The target was an EthD domain-containing protein.

Target sequence: MLIVREVFTAKPGQASKLAKLYKKAFASDPNSRVMTDMIGAYNTVVVEVETMNLAEFEKQMEEHKSGTPDPQMDPKLAEEMSKYTEMYISGRREIFQIVE

Starting binder: SNLLFSLYFFTDAELQAVLEGGTPEARRAARQYMRASAKLMRLLRKLRKLVEAATDGDEEIQAKIQEAAQDIDKVGIRMAALHIKIRKLVREAQ

Here is the predicted structure of the unmutated complex.
Amino acid sequence: MLIVREVFTAKPGQASKLAKLYKKAFASDPNSRVMTDMIGAYNTVVVEVETMNLAEFEKQMEEHKSGTPDPQMDPKLAEEMSKYTEMYISGRREIFQIVE
Amino acid sequence: SNLLFSLYFFTDAELQAVLEGGTPEARRAARQYMRASAKLMRLLRKLRKLVEAATDGDEEIQAKIQEAAQDIDKVGIRMAALHIKIRKLVREAQ
């Protein structure tokens, strides 16, 4: 079992708004969580998602790349999500293996 | 969920649109992104095969795993930066 962690540095004043947007976007995924800094680097937004293994991670990336049709996100939410790249300066992915 | 990948990865269709209709700067950045994306996919397949072949105490395979993981990290950071840059260039040209 892997944790895929996406770490965003939000623009000043945008961290709460970006985090709330991600929480709405990931609301249907029970294996996700959205977090902001309490103590640490300012304007940090973190999204974590569980995935089974590297094979599943690779498969999901290929499916996204090909633009394979996906169950539809709410059109109103999709419009809000179309602007998310305007809310952060940088992003970094980290992948962790859960020790069993 | 594929939603995680939509956060900072282009689809092939999105990249093609930039290559066909973008400014020279946006097109150059899109080509850089495409090369990085291809490298990322090769490295992910390599890492998966190494992890599948790994046995306890095989320090040589573990060293190769670590090296592939470091290369993946570097390419991923570059792709995230290019994604932001391309989105900005496209937006500014409109």
């Amino acid at each position: 079992m892997l944790i895929v962690r996406e770490v965003f540095t939000a623009k000043p004043g945008q961290a709460s708004k970006l985090a709330k947007l991600y929480k709405k976007a990931f609301a249907s995924d029970p294996n996700s969580r959205v977090m902001t800094d309490m103590i640490g680097a300012y304007n940090t937004v973190v999204v974590e998602v569980e995935t089974m293994n590297l094979a599943e991670f690779e498969k999901q990336m290929e499916e996204h790349k090909s633009g394979t049709p996906d169950p539809q996100m709410d059109p109103k939410l999709a419009e809000e999500m179309s602007k998310y790249t305007e809310m952060y300066i940088s992003g970094r992915r980290e992948i962790f293996q859960i020790v069993e | 969920s594929n939603l995680l990948f939509s956060l900072y990865f282009f689809t092939d269709a999105e990249l093609q649109a930039v290559l066909e209709g973008g400014t020279p700067e946006a097109r150059r950045a899109a080509r850089q992104y495409m090369r990085a994306s291809a490298k990322l996919m090769r490295l992910l397949r390599k890492l998966r095969k190494l992890v599948e072949a790994a046995t306890d105490g095989d320090e040589e395979i573990q060293a190769k795993i670590q090296e592939a993981a470091q290369d993946i990290d570097k390419v991923g950071i570059r792709m995230a930066a290019l994604h932001i840059k391309i989105r900005k260039l496209v937006r500014e040209a409109q």

All structures and binding outcomes here were predicted computationally, and none was measured.

## Mutant 1: F5→Y + Y8→F

In the binder's first helix, F5 lay against target F57, Q60, M61, H64 and R93, while Y8 hydrogen-bonded to target E6. The double mutant was predicted to bind about as tightly as the start, which remained the working design. Binder Y5 gained a hydrogen bond to target Q60 as position 8 lost its bond to E6, so the effects may have cancelled.

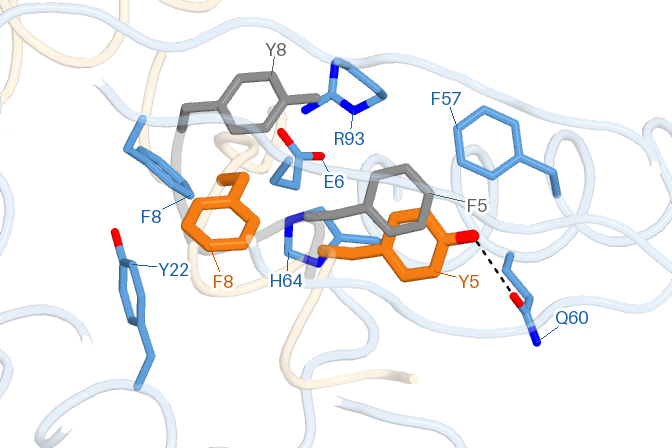
F5→Y + Y8→F, with old side chains gray, new ones orange and target residues, including E6 and Q60, blue. Dashes in these pictures mark polar contacts in a single prediction; a bond that most other predictions lack is treated as absent in the text.

## Mutant 2: Y8→F + R91→H

Binder Y8 bonded to target E6, and R91, in helix 4, formed a salt bridge with target E86. With both changed, the predicted hold loosened. H91 hydrogen-bonded to E86, but the salt bridge and the E6 bond were gone, and either loss could have mattered.

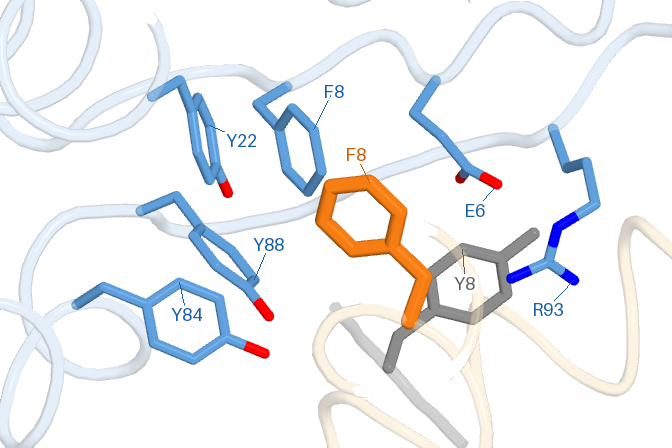
Y8→F near target E6, F8, Y22 and R93.

## Mutant 3: R87→G

Binder R87, in helix 4, rested on target T85. Compared with the working design, the mutant showed a loss of predicted affinity. Glycine made no lasting contact, and its flexibility may also have destabilized the helix.

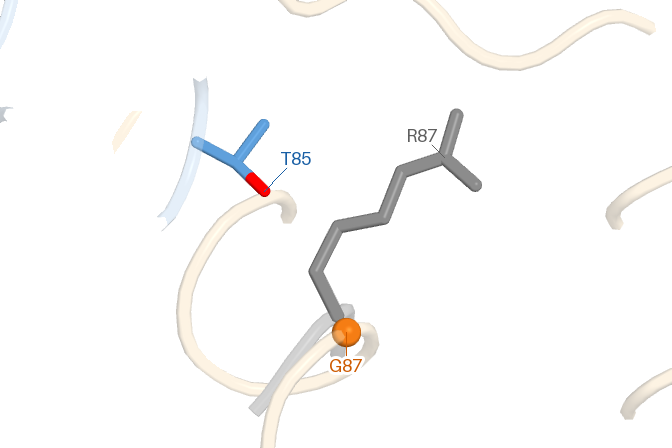
R87→G beside target T85.

## Mutant 4: V18→I

Binder V18, in helix 2, had no persistent contact with the target. According to the prediction, isoleucine made the binder no better or worse. It too stayed off the interface, where an extra carbon probably mattered little.

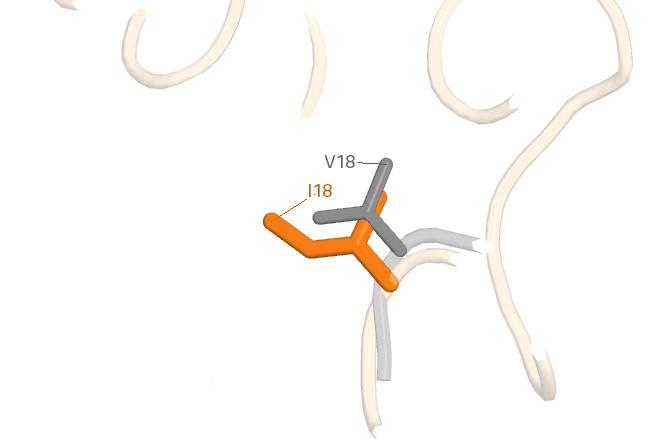
V18→I, with no target residue close enough to draw.

## Mutant 5: L40→Y

Binder L40, in helix 3, touched target M61. The mutant was predicted to bind more tightly and became the working design. Y40 still met M61, and an aromatic ring may suit methionine's polarizable sulfur better. New contacts from binder M41 to target K65 and from binder R45 to target E58 may also have helped.

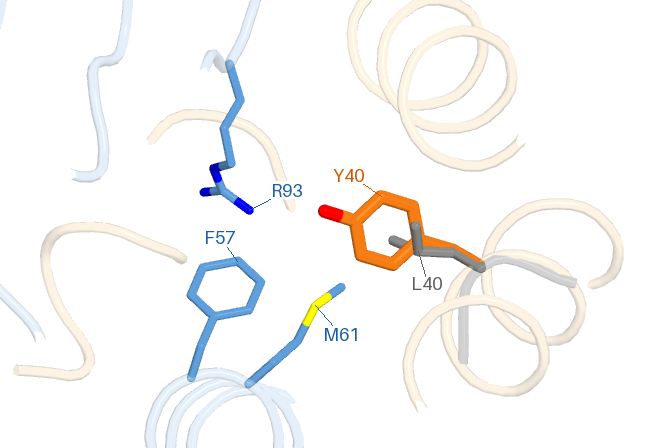
L40→Y with target F57, M61 and R93.

## Mutant 6: I77→Q

Binder I77, in helix 4, leaned on target R92. With glutamine, the modelled hold was essentially unchanged. That contact disappeared, as did the salt bridge from binder D73 to R92, suggesting that neither contributed much.

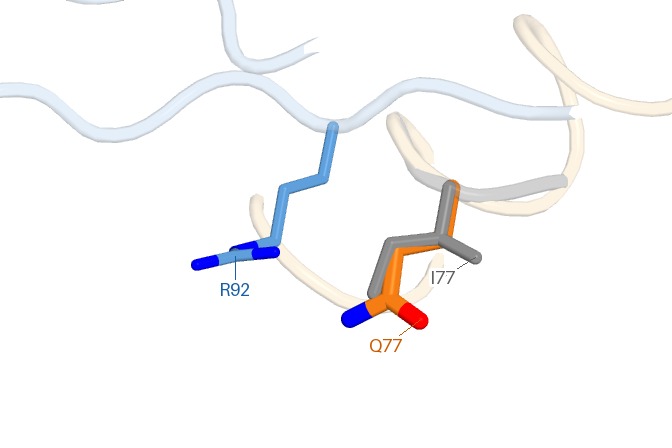
I77→Q near target R92.

## Mutant 7: N2→S

N2, in the binder's opening loop, touched target H64. Relative to the working design, serine brought no clear change in computed affinity. It only grazed target H64 and D70, consistent with a peripheral position.

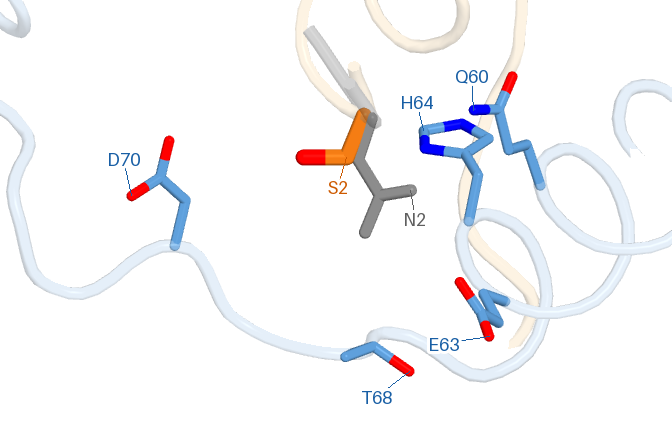
N2→S near target H64 and D70.

## Mutant 8: L3→F + S37→Y

Binder L3, in helix 1, sat against target A25 and F26, while S37, in helix 3, scarcely reached target K65. The prediction made this pair no better or worse at holding the target. F3 added target M81, and Y37 met target M61 and K65. Losses elsewhere, including binder L7's backbone hydrogen bond to target Y88, may have offset these gains.

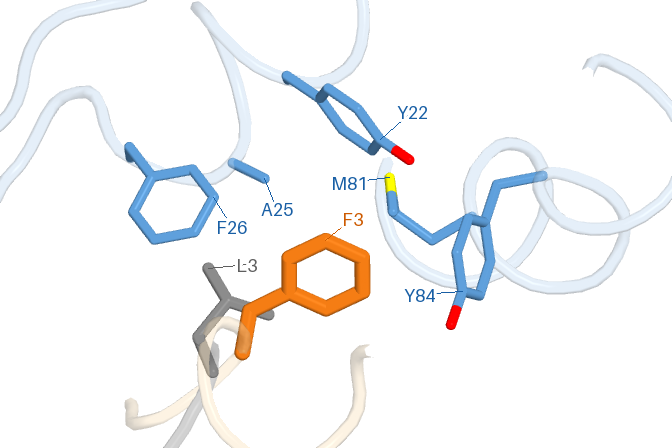
L3→F with target A25, F26 and M81.

## Mutant 9: S1→A

The binder's first residue brushed target D29 and Q60. The alanine mutant was expected to bind about as tightly as the working design. A1 only skimmed target Q60 and D70, so probably little was at stake.

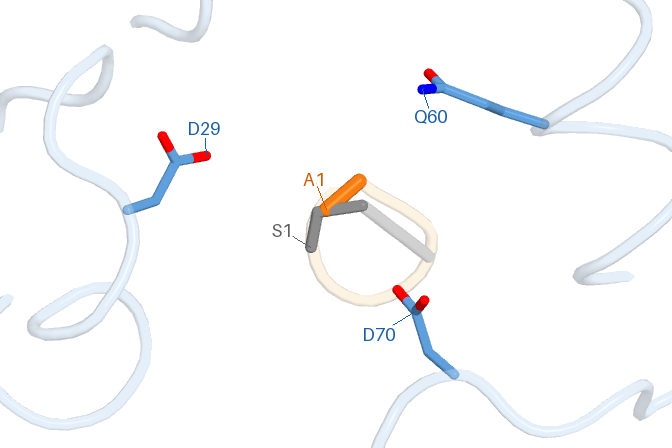
S1→A near target D29, Q60 and D70.

## Mutant 10: I77→E

Binder I77 offered a nonpolar surface to target R92. With glutamate, the predicted hold stayed about the same. E77 formed a salt bridge with R92, perhaps only repaying the cost of drawing the charges away from water.

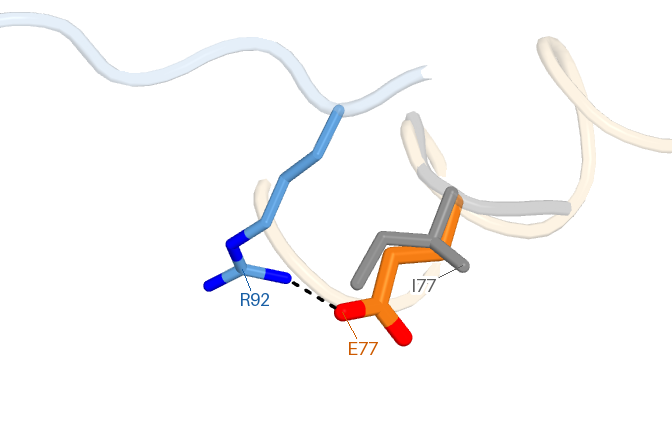
I77→E beside target R92.

## Mutant 11: F5→Y

Binder F5 nestled among target F57, Q60, M61, H64 and R93. Against the working design, the mutant gained predicted affinity, and F5→Y was carried forward with L40→Y. Y5 kept all these neighbours except R93, and binder L7 reached target E6, but backbone hydrogen bonds to target Y84 and Y88 were lost. The contacts did not readily explain the gain. The same change had been neutral in mutant 1, alongside Y8→F and without Y40, so context apparently mattered.

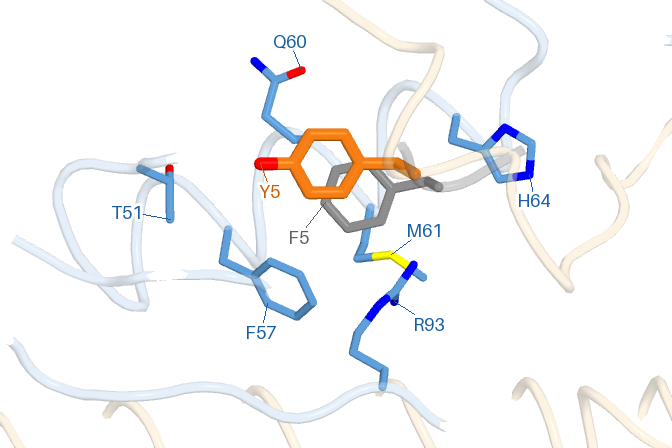
F5→Y among target F57, Q60, M61 and H64.

## Mutant 12: N2→H

Binder N2 now hydrogen-bonded to the backbone of target T68. By the prediction, histidine neither helped nor hurt. H2 made only glancing contact with target Q60 and E63, suggesting that the bond was dispensable.

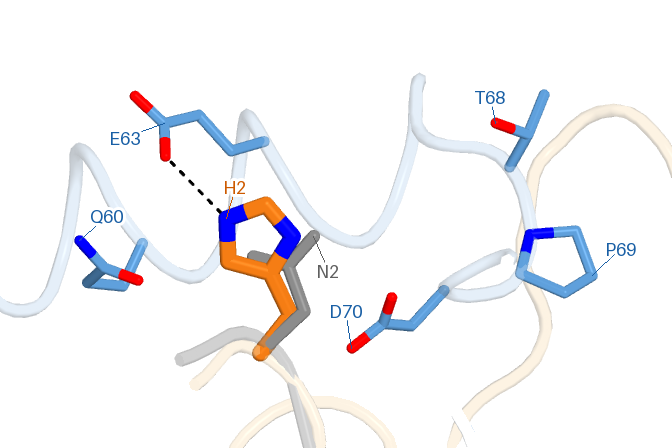
N2→H near target Q60, E63 and T68.

## Mutant 13: L44→Y + A80→M

Binder L44, in helix 3, touched target F57 and E58, and A80, in helix 4, just reached target G91. The mutant was computed to bind about as tightly as the working design. Y44 added target M61 and a hydrogen bond to the backbone of target L54, while M80 settled on G91. Binder L47 lost L54, so contacts may have been partly traded.

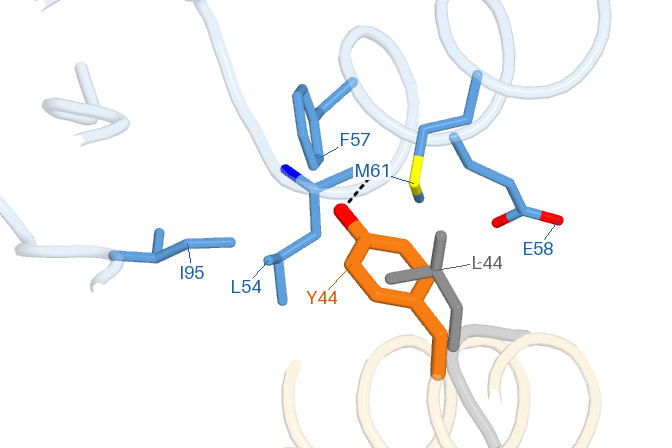
L44→Y with target L54, F57, E58 and M61.

## Mutant 14: Y5→T

Binder Y5 contacted target F57, Q60, M61 and H64. With threonine, the modelled hold was much the same, and Y5 stayed. T5 kept all but H64, which binder S6 picked up, so a ring seemed unnecessary here.

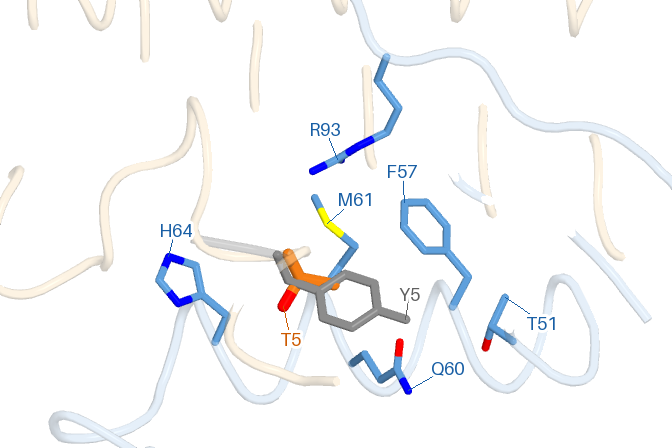
Y5→T among target F57, Q60, M61 and H64.

## Mutant 15: R45→N + R48→D

In binder helix 3, R45 and R48 formed salt bridges with target E62 and E58, respectively. Compared with the working design, the mutant lost predicted affinity. N45 hydrogen-bonded to E58 and D48 to the backbone of target A55, but both bridges vanished and D48 sat near the like-charged E58. A poorer charge match was the likely cause, though neither change was tested alone.

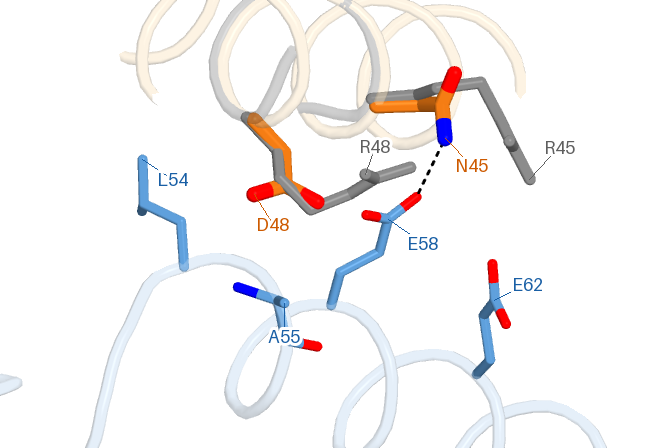
R45→N + R48→D with target L54, A55, E58 and E62.

## Mutant 16: F9→A

Binder F9, in the loop after helix 1, touched target M61 and R93 and made a backbone hydrogen bond to target H64. According to the prediction, alanine left the binder about as good at holding the target. A9 hardly reached H64, but a new hydrogen bond from binder Y40 to R93 may have compensated.

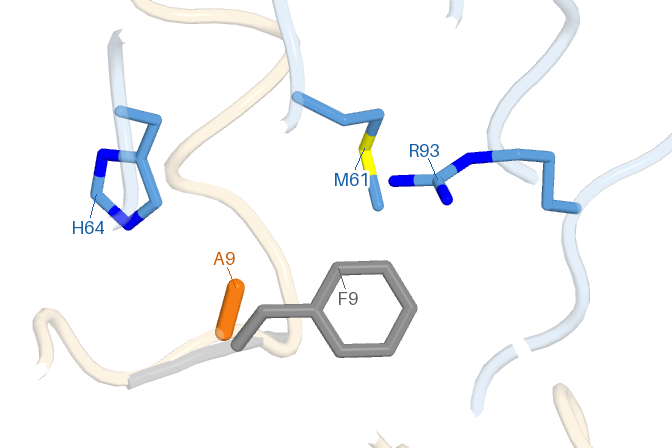
F9→A near target M61, H64 and R93.

## Mutant 17: Y8→L + I84→K

Binder Y8 lay against target E6, F8, Y88 and G91 to R93, hydrogen-bonding to the backbone of target V7 and R92. Binder I84, in helix 4, touched Y88. The mutant was predicted to bind more tightly, and both changes entered the working design.

L8 kept target E6, F8, G91 and R92. K84 added target I89 and hydrogen bonds to the backbone of target T85 and Y88, despite the nearby positive charge of target K11. Leucine may have fitted the strands better, or lysine's bonds to backbone carbonyls may have helped, but the contributions could not be separated.

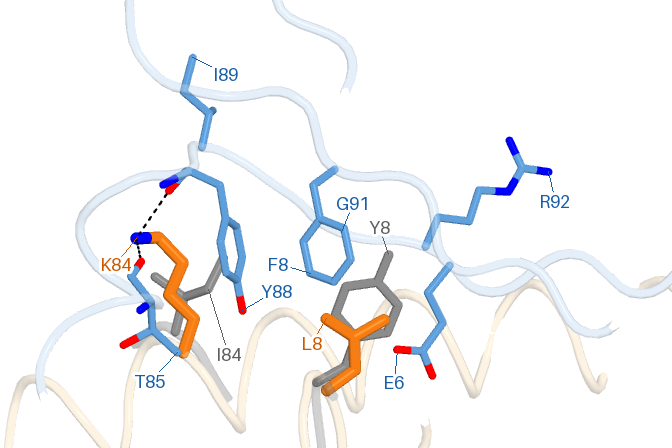
Y8→L + I84→K with target E6, F8, T85, Y88 and I89.

## Mutant 18: L7→F + R48→S

Binder L7, in helix 1, sat among the target's aromatic F8, Y22, F26 and Y84. Binder R48 lay along target L54 and A55 and paired with E58. With both changed, the predicted hold loosened. F7 added target A25 and M81, whereas S48 lost the salt bridge and nearly all contact. Losing R48 would fit mutant 15 as well, although crowding by F7 could not be excluded.

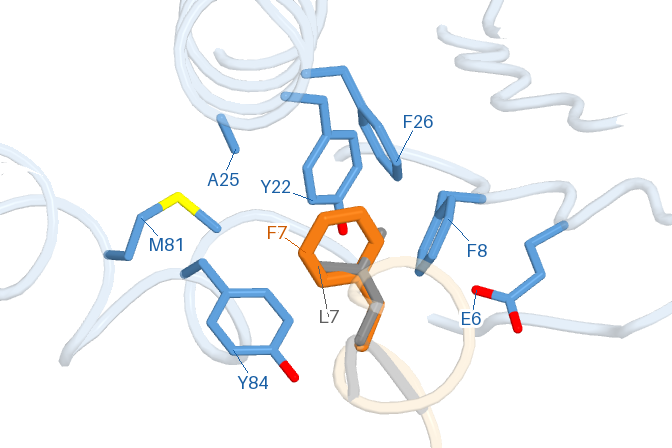
L7→F among target F8, Y22, F26 and Y84.

## Mutant 19: L44→G

Binder L44 still rested on target F57 and E58. Against the working design, the mutant showed no clear change in predicted affinity and was not kept. G44 had no stable contact. Since tyrosine had also been tolerated, this side chain probably contributed little.

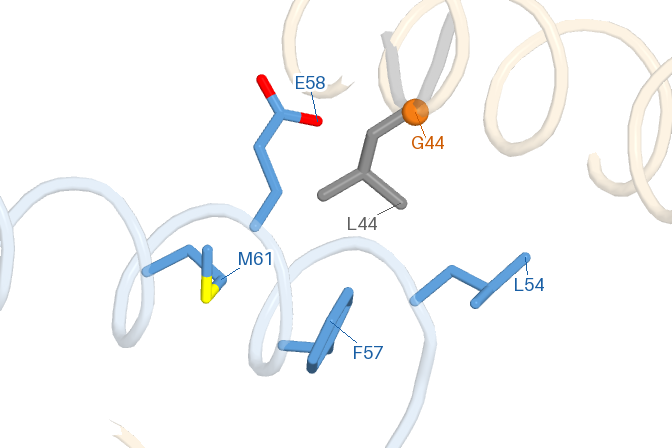
L44→G near target L54, F57, E58 and M61.

## The best design and what the predictions favored

The best design carried F5→Y + Y8→L + L40→Y + I84→K and was predicted to bind far better than the start, with a confidently modelled interface.

Final binder: SNLLYSLLFFTDAELQAVLEGGTPEARRAARQYMRASAKYMRLLRKLRKLVEAATDGDEEIQAKIQEAAQDIDKVGIRMAALHKKIRKLVREAQ

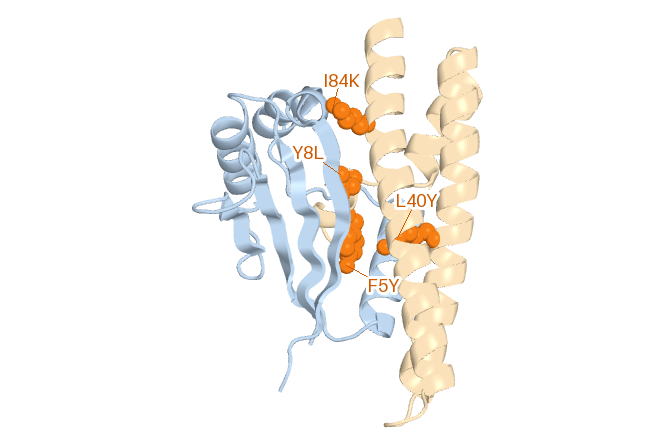
The final complex, with the target pale blue, the binder pale orange and side chains that differ from the start as orange spheres.

The predictions favored a largely hydrophobic first helix, with binder L3, L4 and L7 against the nonpolar surface around target F26. At binder position 5, tyrosine beat phenylalanine once Y40 was present, and threonine did about as well as tyrosine. Tyrosine was preferred to leucine at binder position 40, beside target M61. Binder L8 and K84 were favored as a pair, one covering the target's strands and the other donating hydrogen bonds to its backbone.

Around this core, the predictions favored keeping binder arginines 45 and 48 near target E58 and E62, and 87 and 91 near target T85 and E86. Every mutant that removed any of them fared worse, although only R87→G was tested alone. Glycine there was disfavored, and an acid facing target E58 looked best avoided. Binder positions 1, 2, 9, 18, 44 and 77 tolerated the changes tried, and extra contacts alone did not reliably raise predicted affinity.